The starting design is a 67-residue minibinder set against a Sinosporangium protein of the polyketide cyclase / dehydrase and lipid transport family.

Target: MDSASQGAADLLTGLGQAAVRFGNVGRAVHQAHQPFVRWEPFSRLSRSGVATGMVFVLPDGREVCFEVGVAMDGQGFRVRGEVSDEGERLVELPVSDTANVRECLVVLRAYVGEVTGPARRILDERMAALHEPD

Starting binder: MSSSSSSESLSESEFREFKRLLRDSFRRIAREAGVDVEVDDDDDYIIFYDDAEYLEEAYEILARRLR

In silico complex, binder last:
């Protein structure tokens, strides 16, 4: 049993669970605003870490993105969460430092919940604005 | 003496191996998605999926290989 191998497996499983929770947001937004919103889940590997998230493309071409991620550019696991609109961070959760994978996953699951609410509200607001007459 | 989080932490060598395993896993996902690139440690990449369940399954397949 390799501790690094088990930890990596646990992180991958946690990211998969986050993706499913993001999928629920995607379905809810799609149902509320069809046919006007297109959306794609994604995974990201960067030099400093890994992330998973969701990109929504609105009818005017704007991209609203939310994601959670883990940075590993130090000696531990730093959890991130954000919601952005065309690259502007509208919600940026505090970076949370954790010492091991178990603690990292606890925070990651919490951050999934913390980004999905604001992300849904932002999407609903943007879609409502697109349907309003001038 | 209180238990420190370092007793649950990966060693320096374990942490390097952890990162290597994750990068290898994402390279496999990229290859299976049709992005057949040699990625060095300095490159970033993003993989898009048709739906969240597909992404979750991809992660689970890789996790099972590591266990």
């Amino acid at each position: 049993m390799d501790s690094a191998s088990q930890g990596a497996a646990d992180l991958l499983t946690g990211l998969g669970q986050a993706a499913v929770r993001f999928g629920n947001v995607g379905r809810a937004v799609h149902q509320a605003h069809q046919p006007f919103v297109r959306w794609e889940p994604f995974s990201r590997l960067s030099r400093s870490g890994v992330a998973t998230g969701m990109v929504f493309v609105l009818p005017d071409g704007r991209e609203v993105c939310f994601e959670v991620g883990v940075a590993m550019d130090g000696q531990g696991f730093r959890v991130r969460g954000e919601v952005s609109d065309e690259g502007e961070r509208l919600v940026e959760l505090p970076v949370s430092d954790t010492a091991n994978v178990r603690e990292c996953l606890v925070v990651l699951r919490a951050y999934v919940g913390e980004v999905t609410g604001p992300a849904r509200r932002i999407l609903d607001e943007r879609m409502a604005a697109l349907h309003e007459p001038d | 003496m209180s238990s420190s989080s370092s007793s649950e932490s990966l060693s320096e060598s374990e942490f390097r191996e952890f990162k290597r395993l994750l990068r290898d896993s994402f390279r496999r996902i990229a290859r299976e998605a049709g992005v057949d690139v040699e990625v060095d440690d300095d490159d970033d990449y993003i993989i898009f999926y048709d739906d969240a369940e597909y992404l979750e399954e991809a992660y689970e397949i890789l996790a099972r290989r590591l266990r």

The binder's two helices lie along the target's N-terminal helix, the first also reaching target M72 and F77. Its second strand pairs with the target strand running from P41 to L45. All structures are computed, and each effect comes from comparing modelled interfaces, not from measurement.

What happens with S7N/F15M? S7, in the binder's opening loop, has no steady partner, while F15, in the first helix, lies against target M72 and G74 to F77. The pair is predicted to stabilize the complex and becomes the current lead. N7 hydrogen-bonds through backbone to target N100 and meets R102, while M15 keeps M72, Q75 and F77. The new loop attachment may explain the gain, though neither mutation is tested alone.

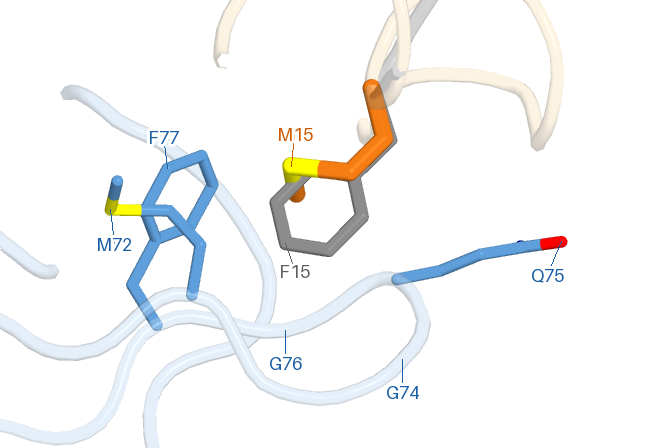
F15M beside target M72, Q75 and F77, with the old side chain gray, the new one orange and target residues blue. Dashes in these pictures mark polar contacts in a single prediction; the text follows the consensus of the predictions, so the two can differ.

How does I47V/Y59L fare? I47 pairs its backbone with target S43, and Y59, in the second helix, covers target L12, L15 and G16. This step is also predicted to stabilize the complex, so it is carried forward. Both smaller residues keep those partners, and binder E60 settles against target T13, although M15 loses target M72 and Q75. Less bulk may let the helices sit more comfortably.

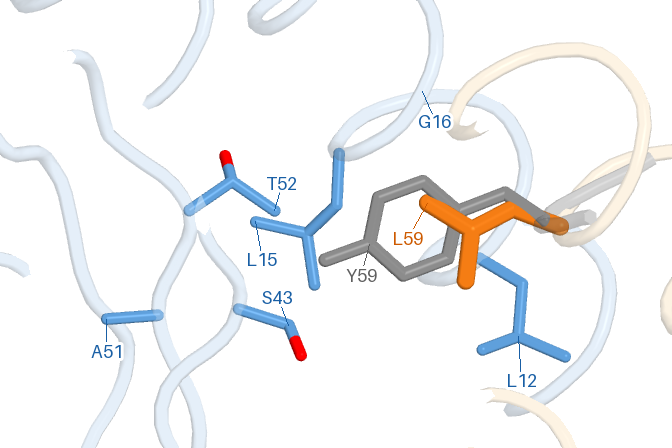
Y59L with target L12, L15 and G16.

What about E12G/L22R, both in the first helix? E12 only grazes target Q75, whereas L22 nestles among target L11, L12 and M72. The predicted result is strong destabilization, with no reliable placement of the binder. Arginine probably brings charge into a greasy patch, and glycine may loosen the helix.

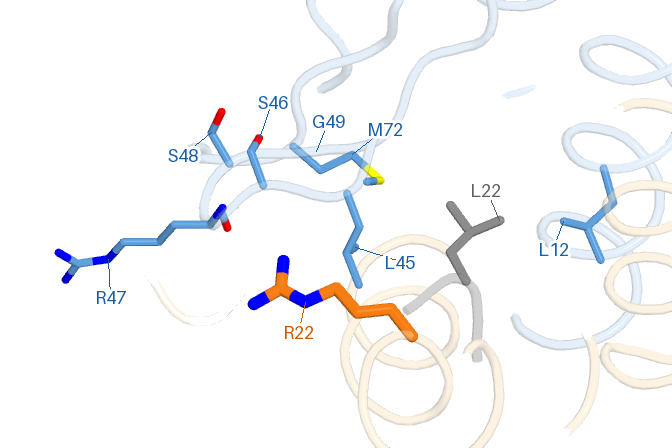
L22R, laid onto the earlier design's pose, near target L12, L45 and M72.

What do the aromatics of E8F/E60Y do? E8 now just brushes target N100, and E60 hydrogen-bonds to target T13. Together they are predicted to destabilize the complex greatly. F8 skims target S3, A99 and N100, while Y60 finds no lasting partner. A polar bond seems to have been traded for rings with little to rest on.

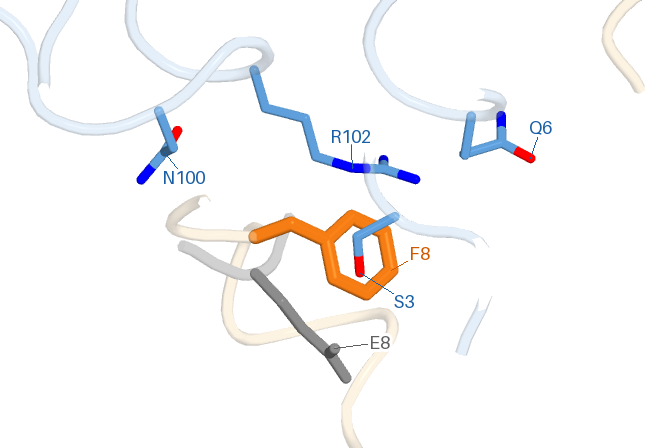
E8F near target S3, N100 and R102.

Where does L10F/D50S/L66M lead? L10 touches target S3, D50 grazes P41, and L66 lies on A8 and A9 with a backbone hydrogen bond to S5. The complex is predicted to be much less stable. F10 spreads onto target A4, F77 and V101, and M66 reaches L12 but loses the S5 bond. Binder F18 and F26 lose target A4 and L12, respectively, so the newcomers may be displacing established contacts.

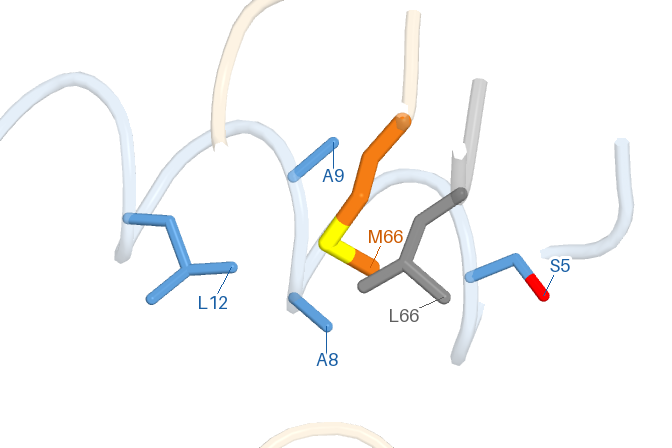
L66M with target S5, A8, A9 and L12.

Does S6L/E8S make a difference? S6 touches target V101 and pairs its backbone with R102, while E8 brushes N100. Predicted stability is essentially unchanged, and the current lead stays. L6 adds contact with target Q6 and a backbone bond to V101, and S8 remains peripheral. Extra contacts in this loop apparently need not pay off.

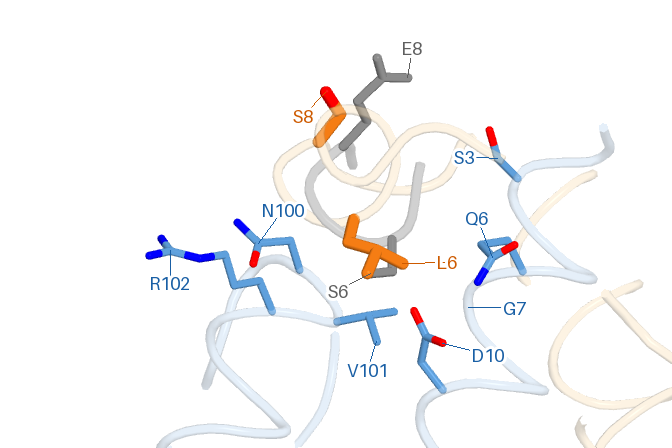
S6L and E8S near target Q6, N100, V101 and R102.

What follows from M15F/A52I/A63Y? M15 rests on target F77, while in the second helix A52 meets target P41 and A63 meets A9 and L12. The trio is predicted to destabilize the complex severely, leaving no dependable arrangement. The starting design accommodated F15, so crowding at the two alanine sites is the likelier cause.

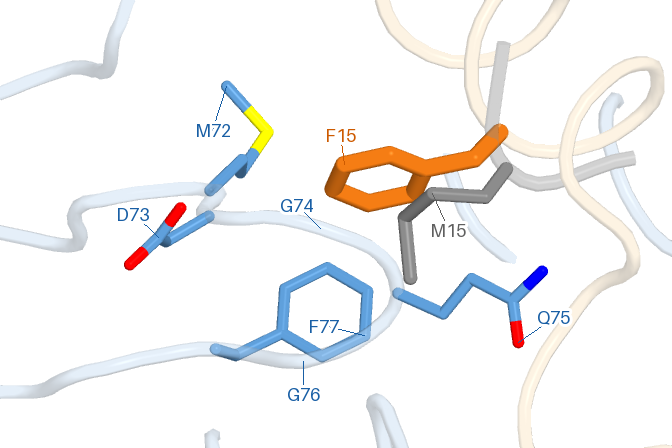
M15F beside target M72, Q75 and F77.

How about Y45I/Y49H/A52I? Y45 pairs with the backbone of target L45. Y49 pairs with target P41, covers P41 to S43 and hydrogen-bonds to S43, and A52 also touches P41. A large destabilization is predicted. The hydrogen bonds of both strand positions survive, but H49 covers less, and I52 extends to target A19 and G23. Isoleucine may wedge the helix away, though the contacts do not settle the cause.

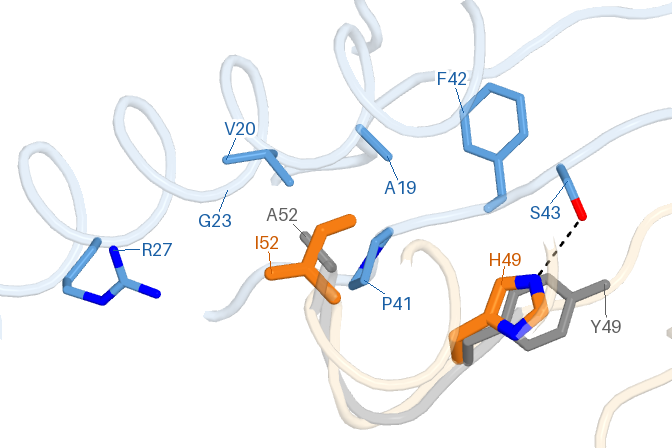
Y49H and A52I with target A19, G23, P41, F42 and S43.

What comes of Y49L/E53W? Y49 has that broad hold on the target strand, and E53 forms a salt bridge with target R27. This pair is predicted to destabilize the complex sharply. L49 retains only the backbone bond to target P41, and W53 hardly reaches R27. Giving up a ring, a hydroxyl and a charge pair probably costs more than the hydrophobic replacements return.

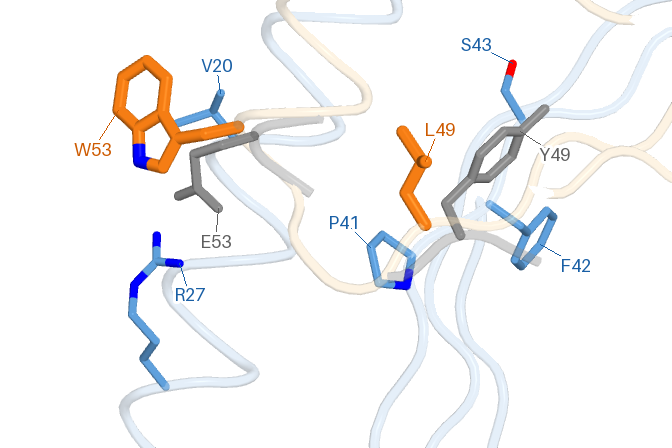
Y49L and E53W with target R27, P41, F42 and S43.

How do the strands take D36R/D44N/F48M? D36, in the first strand, has no regular partner. D44 now forms a salt bridge with target R44, and F48 lies on target E40, F42 and V55. The step is predicted to stabilize the complex and becomes the current lead. R36 forms a salt bridge with target E40, N44 shifts to S46 and the backbone of R47, and M48 keeps E40 and F42. The new charge pair plausibly helps, but the three mutations share the credit.

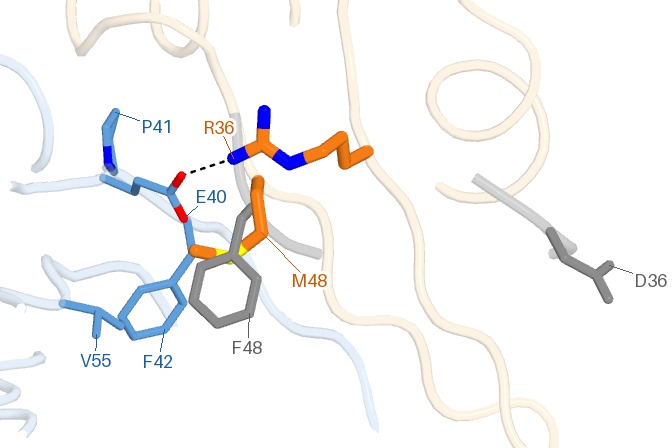
F48M and D36R with target E40, F42 and V55.

What is the effect of D42P/L66E/R67K? D42 grazes target R47, and L66 meets S5, A8 and A9. The terminal R67 touches target A9, forms a salt bridge with D10 and hydrogen-bonds to T13. The complex is predicted to be heavily destabilized, and its geometry becomes uncertain. Glutamate likely suits the alanine patch poorly, lysine offers fewer hydrogen bonds, and proline may distort the loop.

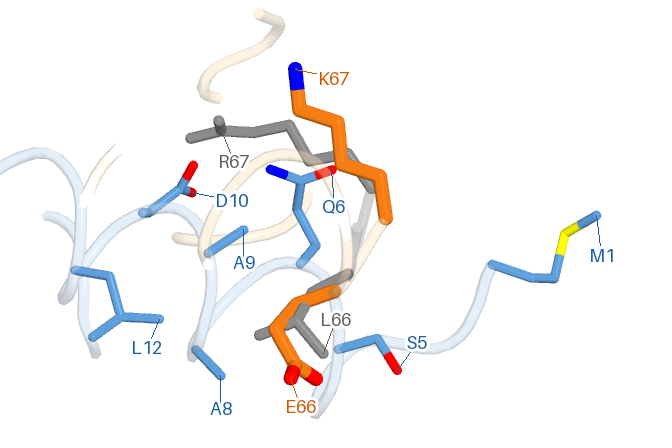
R67K and L66E near target S5, A8, A9 and D10.

And I46V/M48L? On the pairing strand, I46 leans on target R44, and M48 on E40 and F42. The prediction shows no real change in stability, so the current lead stands. V46 still meets target R44, and L48 lightly touches E40 to F42. These positions seem to tolerate similar hydrophobic side chains.

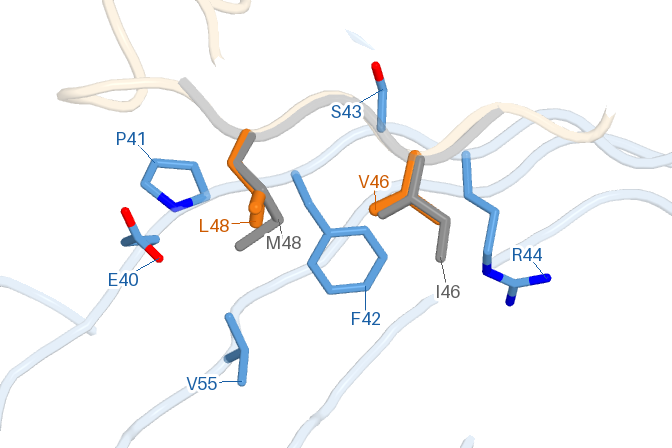
M48L and I46V with target E40, F42 and R44.

What does V47H/A52F bring? V47 pairs its backbone with target S43, and A52 now sits loosely by target A19, V20, G23 and P41. Strong destabilization is predicted. F52 fills that space and reaches target R27 and W39, but the S43 backbone bond passes from position 47 to M48, and binder N44 loses target S46 and R47. The strand appears to slip out of register.

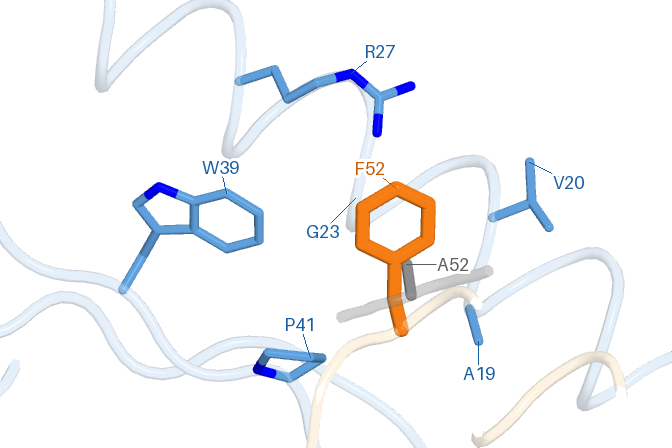
A52F among target A19, V20, G23, R27, W39 and P41.

How does V47A/L59I compare? V47 makes that same strand bond, and L59 lies on target L12 and L15. The two are predicted to destabilize the complex markedly. A47 keeps the bond, while I59 trades target L15 for G16. The modest contact changes explain little, but alanine favors strands less than valine does, and isoleucine favors helices less than leucine.

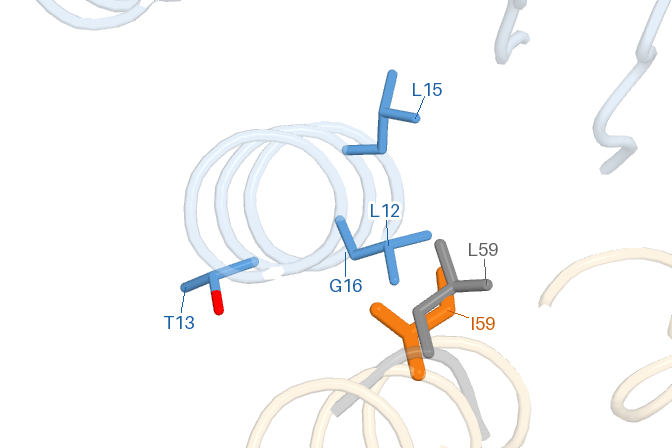
L59I with target L12, L15 and G16.

What happens under S25R/D50M? S25, in the first helix, barely reaches target L12, and D50 skirts P41. The predicted destabilization is large, and the binder cannot be placed with confidence. Such faint contacts do not account for it. Arginine may not fit beside the target helix, or the binder's loop may need its aspartate.

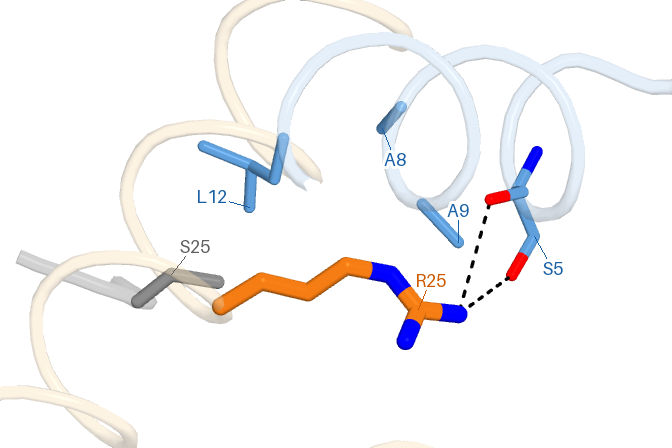
S25R near target S5, A8, A9 and L12.

Where does N44E/L59F leave things? N44 touches target S46 and hydrogen-bonds to the backbone of R47, while L59 meets L12 and L15. The complex is predicted to be far less stable. E44 loses that bond, F59 extends to target G16 and S43, and binder Y49 loses its hydrogen bond to S43. The ring may intrude there, although earlier designs held tyrosine at 59, so the change at 44 could matter as much.

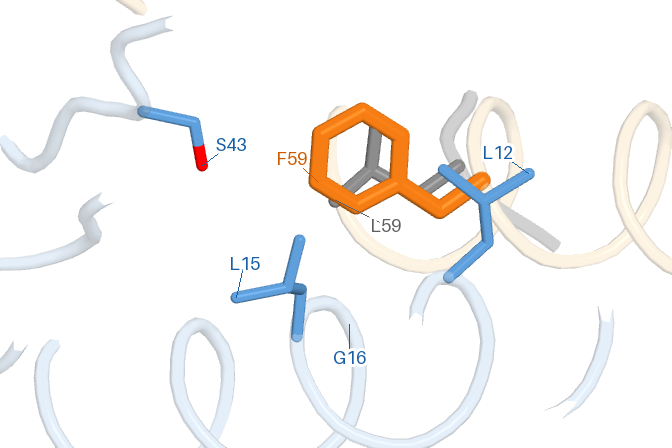
L59F with target L12, L15, G16 and S43.

What of L55D/L62E/R67K? In the second helix, L55 covers target A19, P41 and F42, and L62 grazes L12. R67 holds target A9, D10 and T13. This combination is predicted to destabilize the complex considerably. D55 leaves target A19 and F42 and hydrogen-bonds to S43, which binder Y49 no longer does. E62 stays marginal, and K67 keeps only target A9. Charge on a hydrophobic face and the lost terminal bonds probably both count.

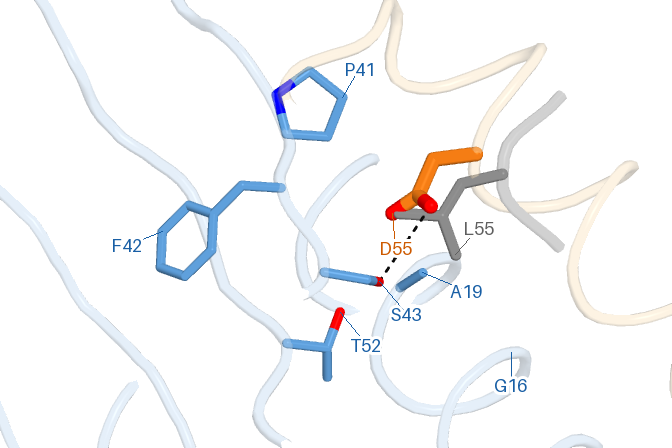
L55D with target A19, P41, F42 and S43.

How does F26Y/A63I turn out? F26, in the first helix, rests on target S43 to L45 and V50, and A63 faces target A9. A steep drop in stability is predicted. Y26 hydrogen-bonds to target S43 while binder Y49 loses its own bond there, and I63 shifts to target L12 and T13. The added hydroxyl may compete for the serine, and isoleucine may crowd the helices.

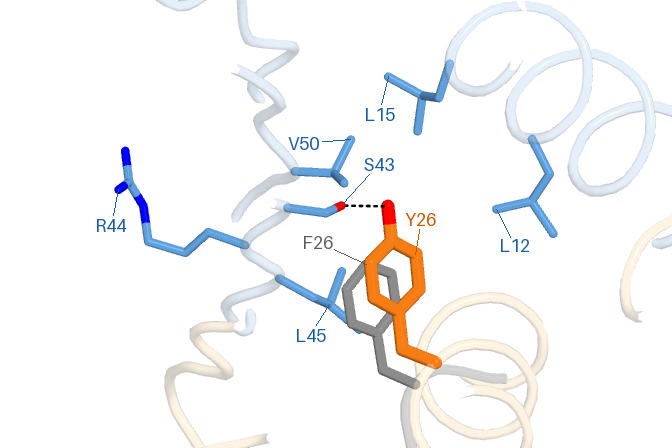
F26Y with target L12, S43, L45 and V50.

The best design overall carries S7N/F15M/D36R/D44N/I47V/F48M/Y59L and is predicted to form a much more stable complex than the start, with a confidently modelled interface.

Final binder: MSSSSSNESLSESEMREFKRLLRDSFRRIAREAGVRVEVDDDDNYIVMYDDAEYLEEALEILARRLR

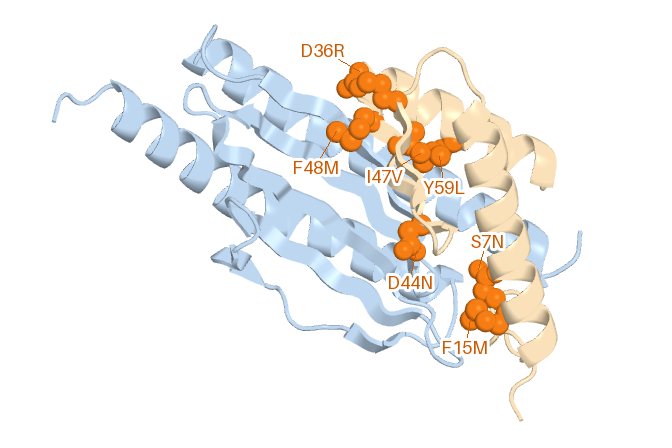
The final complex, with the target pale blue, the binder pale orange and side chains that differ from the start as orange spheres.

Because mutations come in groups, the lessons for single positions are inferences. The predictions favor hydrophobic F18, L22, F26, L55, L59 and L66 against the target's N-terminal helix and the surface beside it, with small alanines at 52 and 63. They favor a strand paired in register through positions 45, 47 and 49, with valine at 47 and tyrosine at 49 holding target S43. Around that core they favor polar links: N7 to target N100, R36 to E40, N44 to R47, E53 to R27, E60 to T13 and R67 to D10. Positions 6, 46 and 48 allow some variation. The predictions disfavor charges in the hydrophobic core, bulk at the alanine sites, rivals for target S43, and large rings in place of polar links.